# Antibody Fv variants against endoribonuclease YbeY

Target, endoribonuclease YbeY from the Patescibacteria group: MKFVVANTARHSLPRVPFSMMKEKVLGKEYALSLVFVPPGKMQELNQHYRGKDVPTDILSFPLSKKTGEIYICMSAVKKKAPQFKMETATYLPFLFVHGMLHLQGHDHGKKMEALEKKFCKTLKIPTPYS

Starting Fv, with heavy (HC) and light (LC) chains each numbered sequentially: VH: QVQLVQSGAEVKKPGASVKVSCKASGYTFTNSNINWVRQATGQGLEWMGWMRAKSGYTGYAQKFQGRVTMTRNTSISTAYMELSSLRSEDTAVYYCARADLGGGRYGYHALDVWGQGTTVTVSS VL: QSVLTQPPSVSAAPGQKVTISCSGSSSKFERAAFYWYQQLPGTAPKLLIYSNDERPSGIPDRFSGSKSGTSATLGITGLQTGDEADYYCGTVDLLSSAQQVFGGGTKLTVL

In silico complex, binder last:
């Protein structure tokens, strides 16, 4: 499978067309695992890679040019969404686009913002930039 | 000259503990994730755990949970691995190996620099 | 039992080509990145290939890596007697505490 969505957390997920979004941003041949994790697992990953003793909303791991993993913690997503003046249901798809652009090697800045706006417009997703 | 230099060989009795050191030089130690990997004679590589040099946080292989402690002293750029309740099957060469989290040159998971190894012999 | 399976040994003559396989036992390895390590006799392992097919600085291009499905392959052309070593494939399992996962190793003999 080139794209897998796994939920290891106890919360249900919003209905989001992850597969279609992944194909638009990364293409069909990019091998991606999208994994929803509880806060404890996210905290462990954040400790390992960023040295921070808290869960975060998203972590992206580019494993090769055509392979990556994205981890999302929904409790952190729910806490962060109001800070961007977005509801959880719209923040999550934006966050997924954001995470996929990180897999392509983009960092925060004007170029990444432009790409986020472009893909979110195509996918009919609000951004926090408007 | 990025290097990891380990402490010398150890001979231990069953039930004892061993603490192996791994001194880093030639790079910013706190930008690394130090992994410990052991290899018994004629056998393959066995991962024991990682320690994030900046924070001291660890992740241990389930097999070693409860027996292994990985620490560091950032002021002297040194990582440590302590294995307790030793038994004969712990006889092996113990390696430290770096994953470079600062540069990302070879990704965040490649073990791009290895120490020379420390032989630990547990007499039975 | 290793979740990454390698043949225990391979051999070939100087100047020839050899391949070393690394077979993942789970479909999750289709979405994994593979690494290769060379361990010369009496020495520590050395990174040979990263991210399936990329070479670190200083590794000659006669060493190559590839991935197909859940399997990785190390290729060595123009074999030299100095290539006699153990070769390990590896990957990382982020869900299992970001553990490094190694294959059982392959001993290459150059005859």
């Amino acid at each position: 499978m080139k794209f897998v969505v796994a939920n290891t957390a106890r919360h249900s997920l919003p209905r989001v067309p992850f597969s279609m979004m992944k194909e638009k941003v990364l293409g069909k041949e990019y091998a991606l695992s999208l994994v929803f994790v509880p806060p404890g697992k996210m905290q462990e990953l954040n400790q390992h890679y960023r040295g921070k003793d808290v869960p975060t909303d998203i972590l992206s791991f580019p494993l090769s040019k055509k392979t990556g993993e994205i981890y999302i913690c929904m409790s952190a997503v729910k806490k962060k969404a109001p800070q961007f003046k977005m509801e959880t249901a719209t923040y999550l798809p934006f966050l997924f686009v954001h995470g996929m652009l990180h897999l392509q090697g983009h960092d925060h800045g004007k170029k990444m913002e432009a790409l986020e706006k472009k893909f979110c417009k195509t996918l009919k997703i609000p951004t926090p930039y408007s | 000259q990025v290097q990891l230099v380990q402490s010398g060989a150890e001979v231990k009795k069953p039930g004892a503990s061993v603490k192996v050191s791994c001194k880093a030089s030639g790079y910013t130690f706190t930008n690394s994730n130090i992994n410990w990997v052991r290899q018994a004679t004629g056998q393959g590589l066995e991962w024991m755990g990682w320690m994030r040099a900046k924070s001291g946080y660890t992740g241990y292989a389930q097999k070693f949970q409860g027996r292994v402690t990985m620490t560091r002293n950032t002021s002297i750029s040194t990582a440590y691995m302590e294995l307790s309740s030793l038994r004969s099957e712990d006889t092996a060469v113990y390696y430290c190996a770096r994953a470079d989290l600062g540069g990302g040159r070879y990704g965040y998971h490649a073990l791009d620099v290895w120490g020379q190894g420390t032989t630990v012999t547990v007499s039975s | 039992q290793s979740v990454l399976t390698q043949p225990p040994s391979v051999s070939a003559a100087p100047g020839q080509k050899v391949t070393i396989s690394c077979s993942g036992s789970s479909s999750k390895f289709e979405r994994a990145a593979f690494y290769w390590y060379q361990q010369l006799p009496g020495t520590a392992p050395k990174l040979l290939i990263y991210s399936n097919d990329e070479r670190p600085s200083g590794i000659p291009d006669r060493f190559s890596g590839s991935k197909s499905g859940t399997s990785a392959t190390l290729g060595i052309t123009g074999l030299q007697t100095g290539d006699e070593a153990d070769y390990y494939c590896g990957t990382v399992d982020l869900l299992s505490s970001a553990q490094q996962v190694f294959g059982g190793g392959t001993k290459l003999t150059v005859l």

Every structure and binding outcome here came from prediction, and none was measured.

## Candidate 1

The swap was S to L at position 55 in HC CDR2. Binding-wise, the variant was predicted to be essentially unchanged. Serine had only grazed target Q47 and G51, and leucine rested against G51. Glycine has no side chain, so the leucine probably found little to bury itself against. The starting design remained the parent.

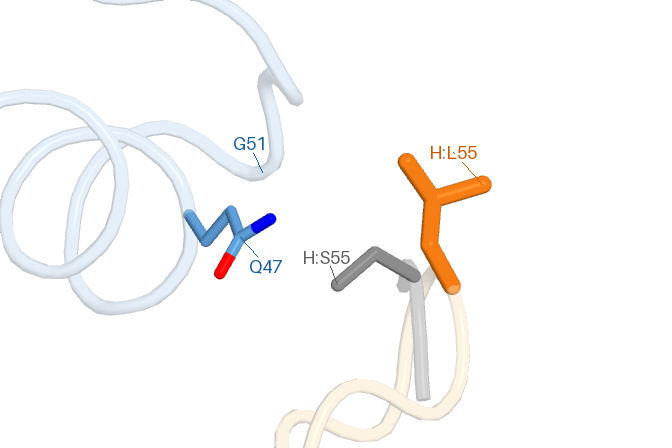
S to L at HC position 55, with the old side chain gray, the new one orange, and target Q47 and G51 blue. Only one of the repeated predictions is pictured each time, with dashes for its possible hydrogen bonds; some don't hold up in repeat predictions, and the text doesn't count them.

## Candidate 2

H to Y at position 109 in HC CDR3 appeared to improve predicted binding. Histidine had contacted only target Y49, through packing and a hydrogen bond. Tyrosine gave up that bond but lay against target Y49, F61 and L63, suggesting that this hydrophobic patch rewarded broader aromatic coverage. The candidate became the parent.

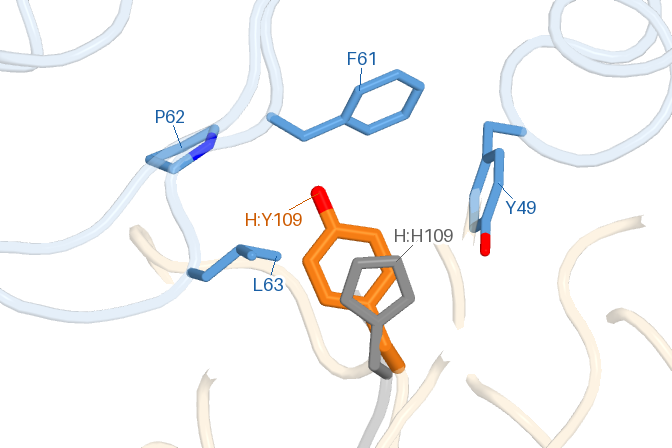
H to Y at HC position 109, with target Y49, F61, P62 and L63.

## Candidate 3

Two swaps came together: Y to H at position 57 in HC CDR2 and L to Y at position 95 in LC CDR3. With both acquired, the complex was expected to be far less stable. In the parent, HC Y57 lay against target Q47 and D53 and hydrogen-bonded to D53. LC L95 touched target K41 and bonded to it through its own backbone. The variant could not be placed reliably on the target, so neither swap could be singled out. Both were dropped.

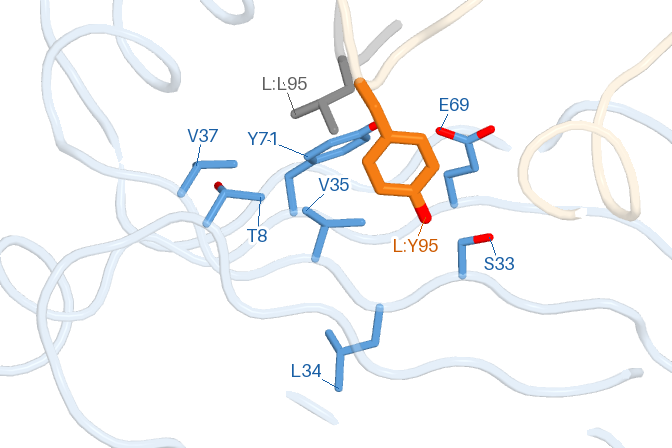
L to Y at LC position 95, overlaid on the parent's pose, with target residues including V35, V37 and Y71.

## Candidate 4

This candidate paired R to N at position 52 in HC CDR2 with R to Q at position 105 in HC CDR3. The direction of predicted binding was downward. HC R52 had only brushed the target around H48, whereas N52 hydrogen-bonded to that residue's backbone, as did HC N33.

HC R105 had bonded to the backbone of target Q104 and touched G105, but glutamine held no lasting contact. HC Y106 also came away from target P62, S64 and K65. These losses may have outweighed the new bonds, and the parent was kept.

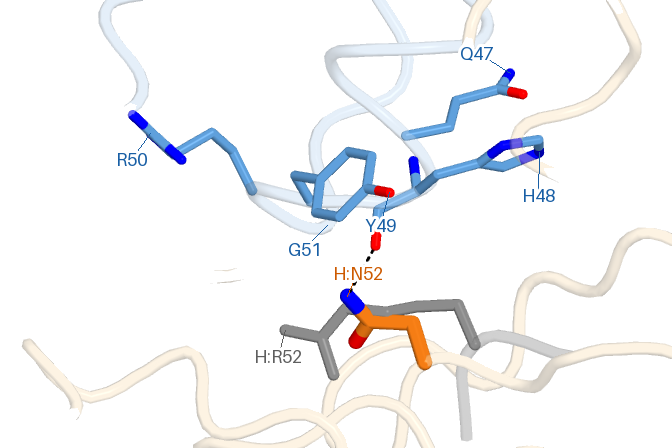
R to N at HC position 52, with target Q47 through G51.

## Candidate 5

Per the modelling, R to N at HC position 52, made alone, appeared to compromise binding. Asparagine replaced arginine's glancing contacts with hydrogen bonds to the backbone of target Q47 and H48. HC N33 gained a bond to the H48 backbone, and HC Y108 met target Y49.

However, HC Y106 lost target P62, LC E30 lost its packing against target M1, and LC L94 lost target E69. The local gain may have cost fit elsewhere in this parent. The swap was not kept.

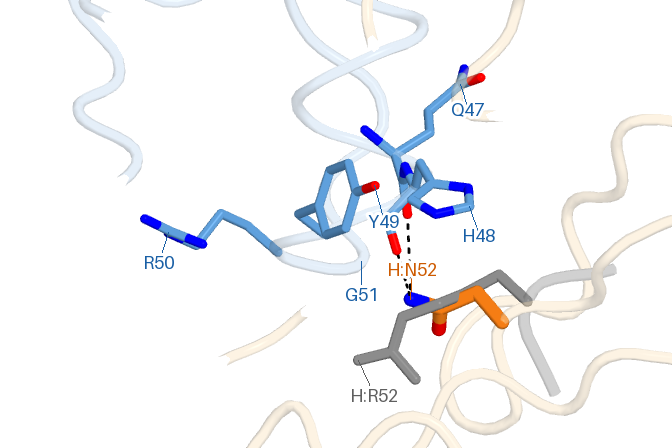
R to N at HC position 52 alone, with target Q47 through G51.

## Candidate 6

Carrying N to D at position 52 in LC CDR2, the binder was predicted to attach far more firmly. Both side chains hydrogen-bonded to target S64, so the contacts did not explain the large gain. A carboxylate might have accepted a stronger bond, or its charge might have suited nearby target K65. This became the parent.

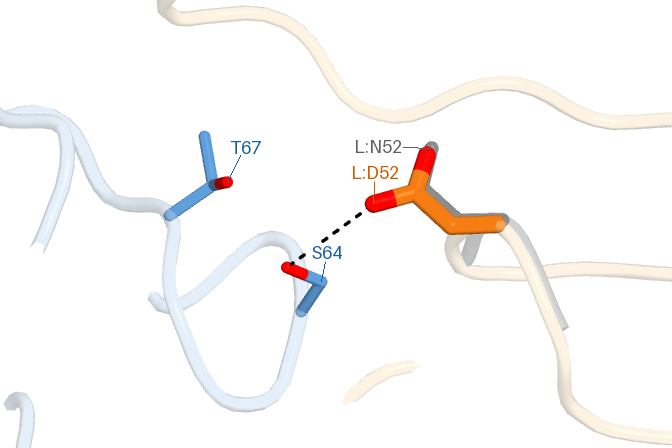
N to D at LC position 52, with target S64 and T67.

## Candidate 7

The swap was A to K at position 32 in LC CDR1. Binding-wise, the variant was computed to be improved. Alanine had scarcely reached target T67, while the longer, positive lysine formed a salt bridge with target E69. LC D53 also paired with target K65 and HC R52 settled against target G51, although HC Y57 let go of target D53. Better charge pairing was a plausible cause, and the swap was carried forward.

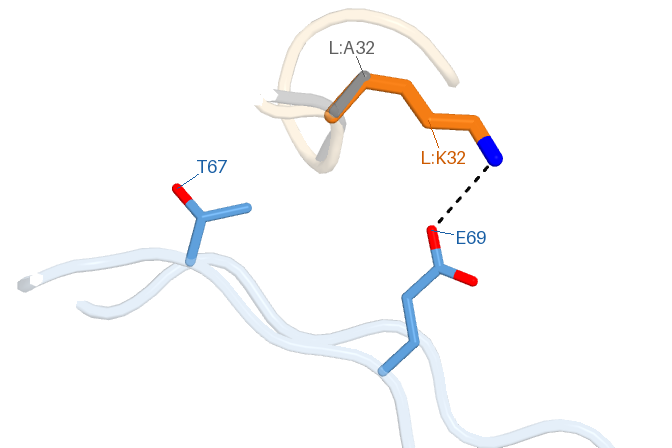
A to K at LC position 32, with target T67 and E69.

## Candidate 8

R to N at HC position 52, together with Y to I at position 108 in HC CDR3, appeared to improve predicted binding. HC R52 had touched target G51 and bonded to the H48 backbone, whereas N52 bonded to the backbone of both Q47 and H48. HC Y108 had lacked a stable contact, but the compact, branched isoleucine sat against target Y49. HC N33 engaged target H48 more fully, HC Y57 regained its bond to target D53, and LC D52 lost its bond to target S64.

Isoleucine may have helped accommodate the asparagine, but it was never tried alone, and the parent had changed since candidate 5. Both swaps were carried forward.

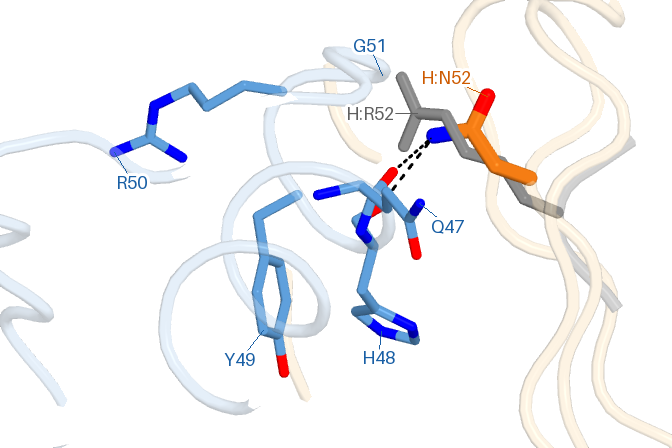
R to N at HC position 52, with target Q47, H48, Y49, R50 and G51.

## Candidate 9

Once the binder acquired S to L at position 51 in LC CDR2, the complex was expected to be far less stable. Serine had hydrogen-bonded to the backbone of target L63 and touched S64. Leucine, lacking a hydroxyl, kept only the S64 contact. HC Y106 also lost target L63, and HC Y109 lost its bond to the backbone of target P62. The missing hydroxyl and added bulk probably disturbed the fit along this stretch. The swap was dropped.

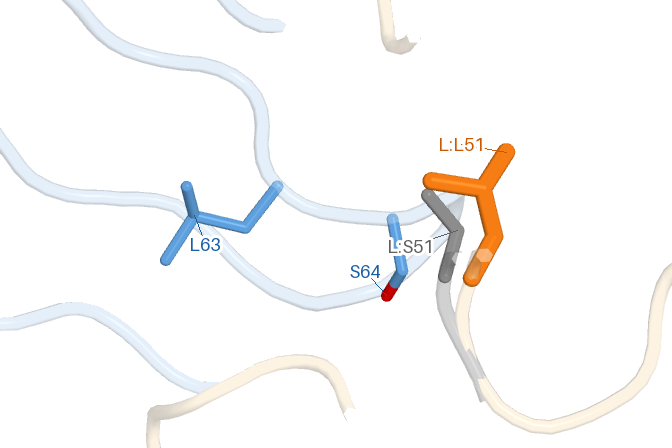
S to L at LC position 51, with target L63 and S64.

## Candidate 10

The swap was N to S at position 33 in HC CDR1. Predicted binding showed no clear move in either direction. Asparagine had packed against target H48 and bonded to its backbone and side chain. Serine retained only the side-chain bond, while HC L101 picked up target Y49. A smaller polar residue seemed sufficient, and the parent stayed.

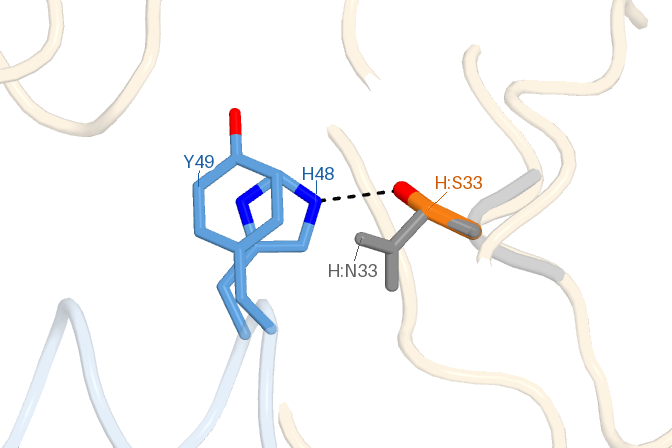
N to S at HC position 33, with target H48 and Y49.

## Candidate 11

Per the prediction, S to Y at position 97 in LC CDR3 appeared to be neutral. Serine's hydrogen bond to target E44 gave way to tyrosine packing against the same residue, apparently an even trade. The parent was retained.

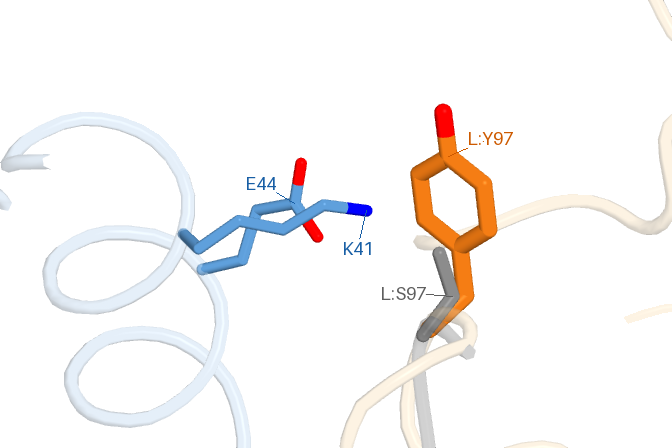
S to Y at LC position 97, with target K41 and E44.

## Candidate 12

Carrying Y to R at position 106 in HC CDR3, the binder was predicted to attach about as firmly as before. Tyrosine had lain along target P62 through K65, and arginine still covered P62 through S64, probably helped by its length. LC D52 regained its bond to target S64, while HC Y109 lost its bond to target P62 and LC E54 lost a salt bridge with target K65. The swap was not adopted.

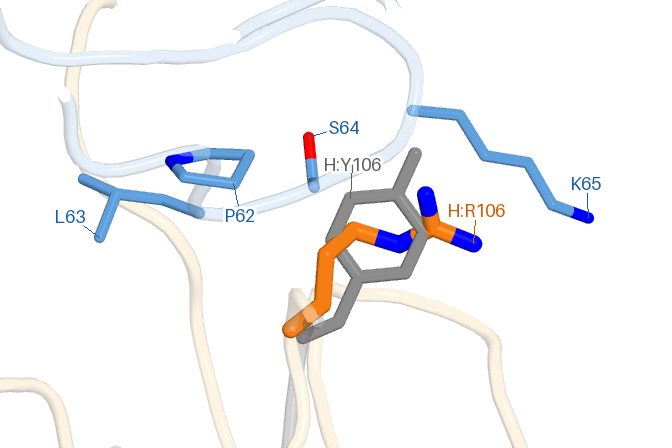
Y to R at HC position 106, with target P62 through K65.

## Candidate 13

The swap was Y to V at HC position 106. Binding-wise, the variant was modelled as impaired. Of the stretch that tyrosine had covered, valine reached only target S64. LC D52 regained its bond there, but HC N33 stopped packing against target H48 and HC Y57 lost target D53. Since arginine had been tolerated, reach seemed to matter more than aromaticity. The parent stayed.

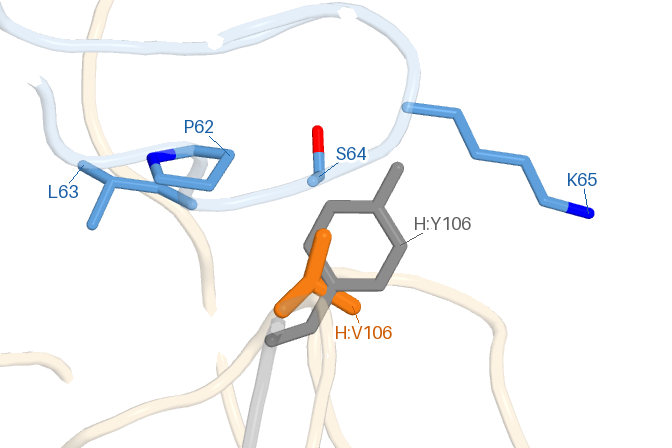
Y to V at HC position 106, with target P62 through K65.

## Candidate 14

R to K at position 31 in LC CDR1, combined with S to E at position 97 in LC CDR3, appeared to impair predicted binding severely. Arginine had lain across target V4, A31, L32 and S33, hydrogen-bonding to S33 and the M1 backbone. Lysine kept the M1 bond but shifted onto target K2, F3 and V4.

Glutamate lost serine's bond to target E44 and found no lasting partner, possibly because like charges repelled. HC N33 and Y57 also lost bonds to target H48 and D53, respectively, despite new HC packing around target H48 and Y49. Neither swap was tested alone, and both were dropped.

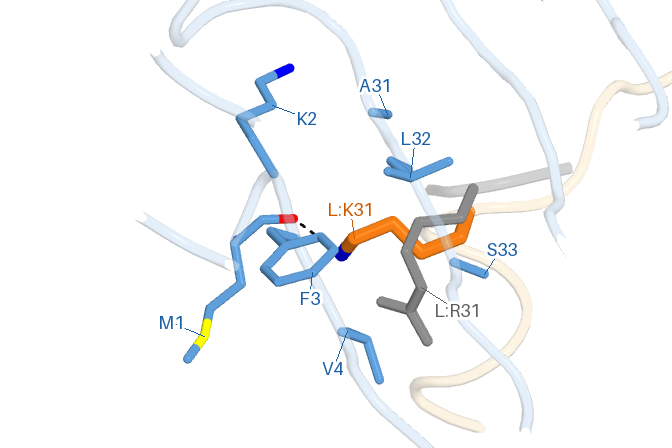
R to K at LC position 31, with target M1 through V4 and A31 through S33.

## Final design

The best design overall was candidate 8: VH: QVQLVQSGAEVKKPGASVKVSCKASGYTFTNSNINWVRQATGQGLEWMGWMNAKSGYTGYAQKFQGRVTMTRNTSISTAYMELSSLRSEDTAVYYCARADLGGGRYGIYALDVWGQGTTVTVSS VL: QSVLTQPPSVSAAPGQKVTISCSGSSSKFERKAFYWYQQLPGTAPKLLIYSDDERPSGIPDRFSGSKSGTSATLGITGLQTGDEADYYCGTVDLLSSAQQVFGGGTKLTVL

It carried R to N at position 52, Y to I at position 108 and H to Y at position 109 in HC, plus A to K at position 32 and N to D at position 52 in LC. It was predicted to bind far better than the start, with a confidently modelled interface.

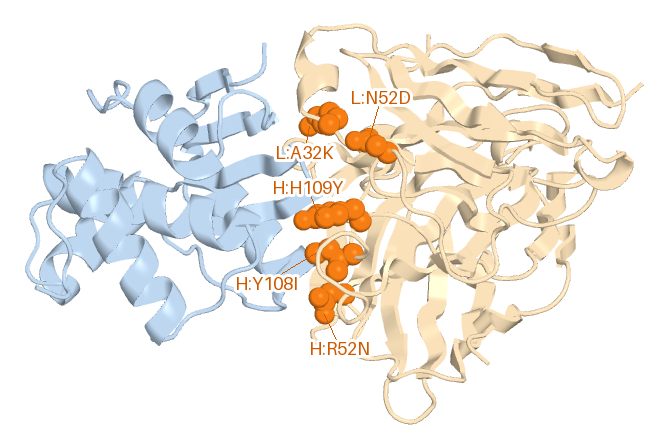
The final complex, with the target pale blue, the binder pale orange, and side chains that differ from the start as orange spheres.

## What the predictions favored

The predictions favored hydrophobic coverage of target Y49, F61 and L63, with tyrosine at HC 109 joined by HC I108 and LC L94. Around target H48, HC W50 was accompanied by small hydrogen-bonding residues: asparagine or serine at HC 33, and asparagine at HC 52, which was kept only alongside HC I108.

Along target P62 through K65, they favored a long side chain at HC 106, serine at LC 51 and aspartate at LC 52. Lysine at LC 32 complemented target E69, while LC 97 accepted serine or tyrosine.

They disfavored hydrophobic bulk at LC 51 and a short side chain at HC 106. Evidence from paired swaps alone also suggested keeping HC Y57, HC R105, LC R31 and LC L95, and avoiding an acid opposite target E44.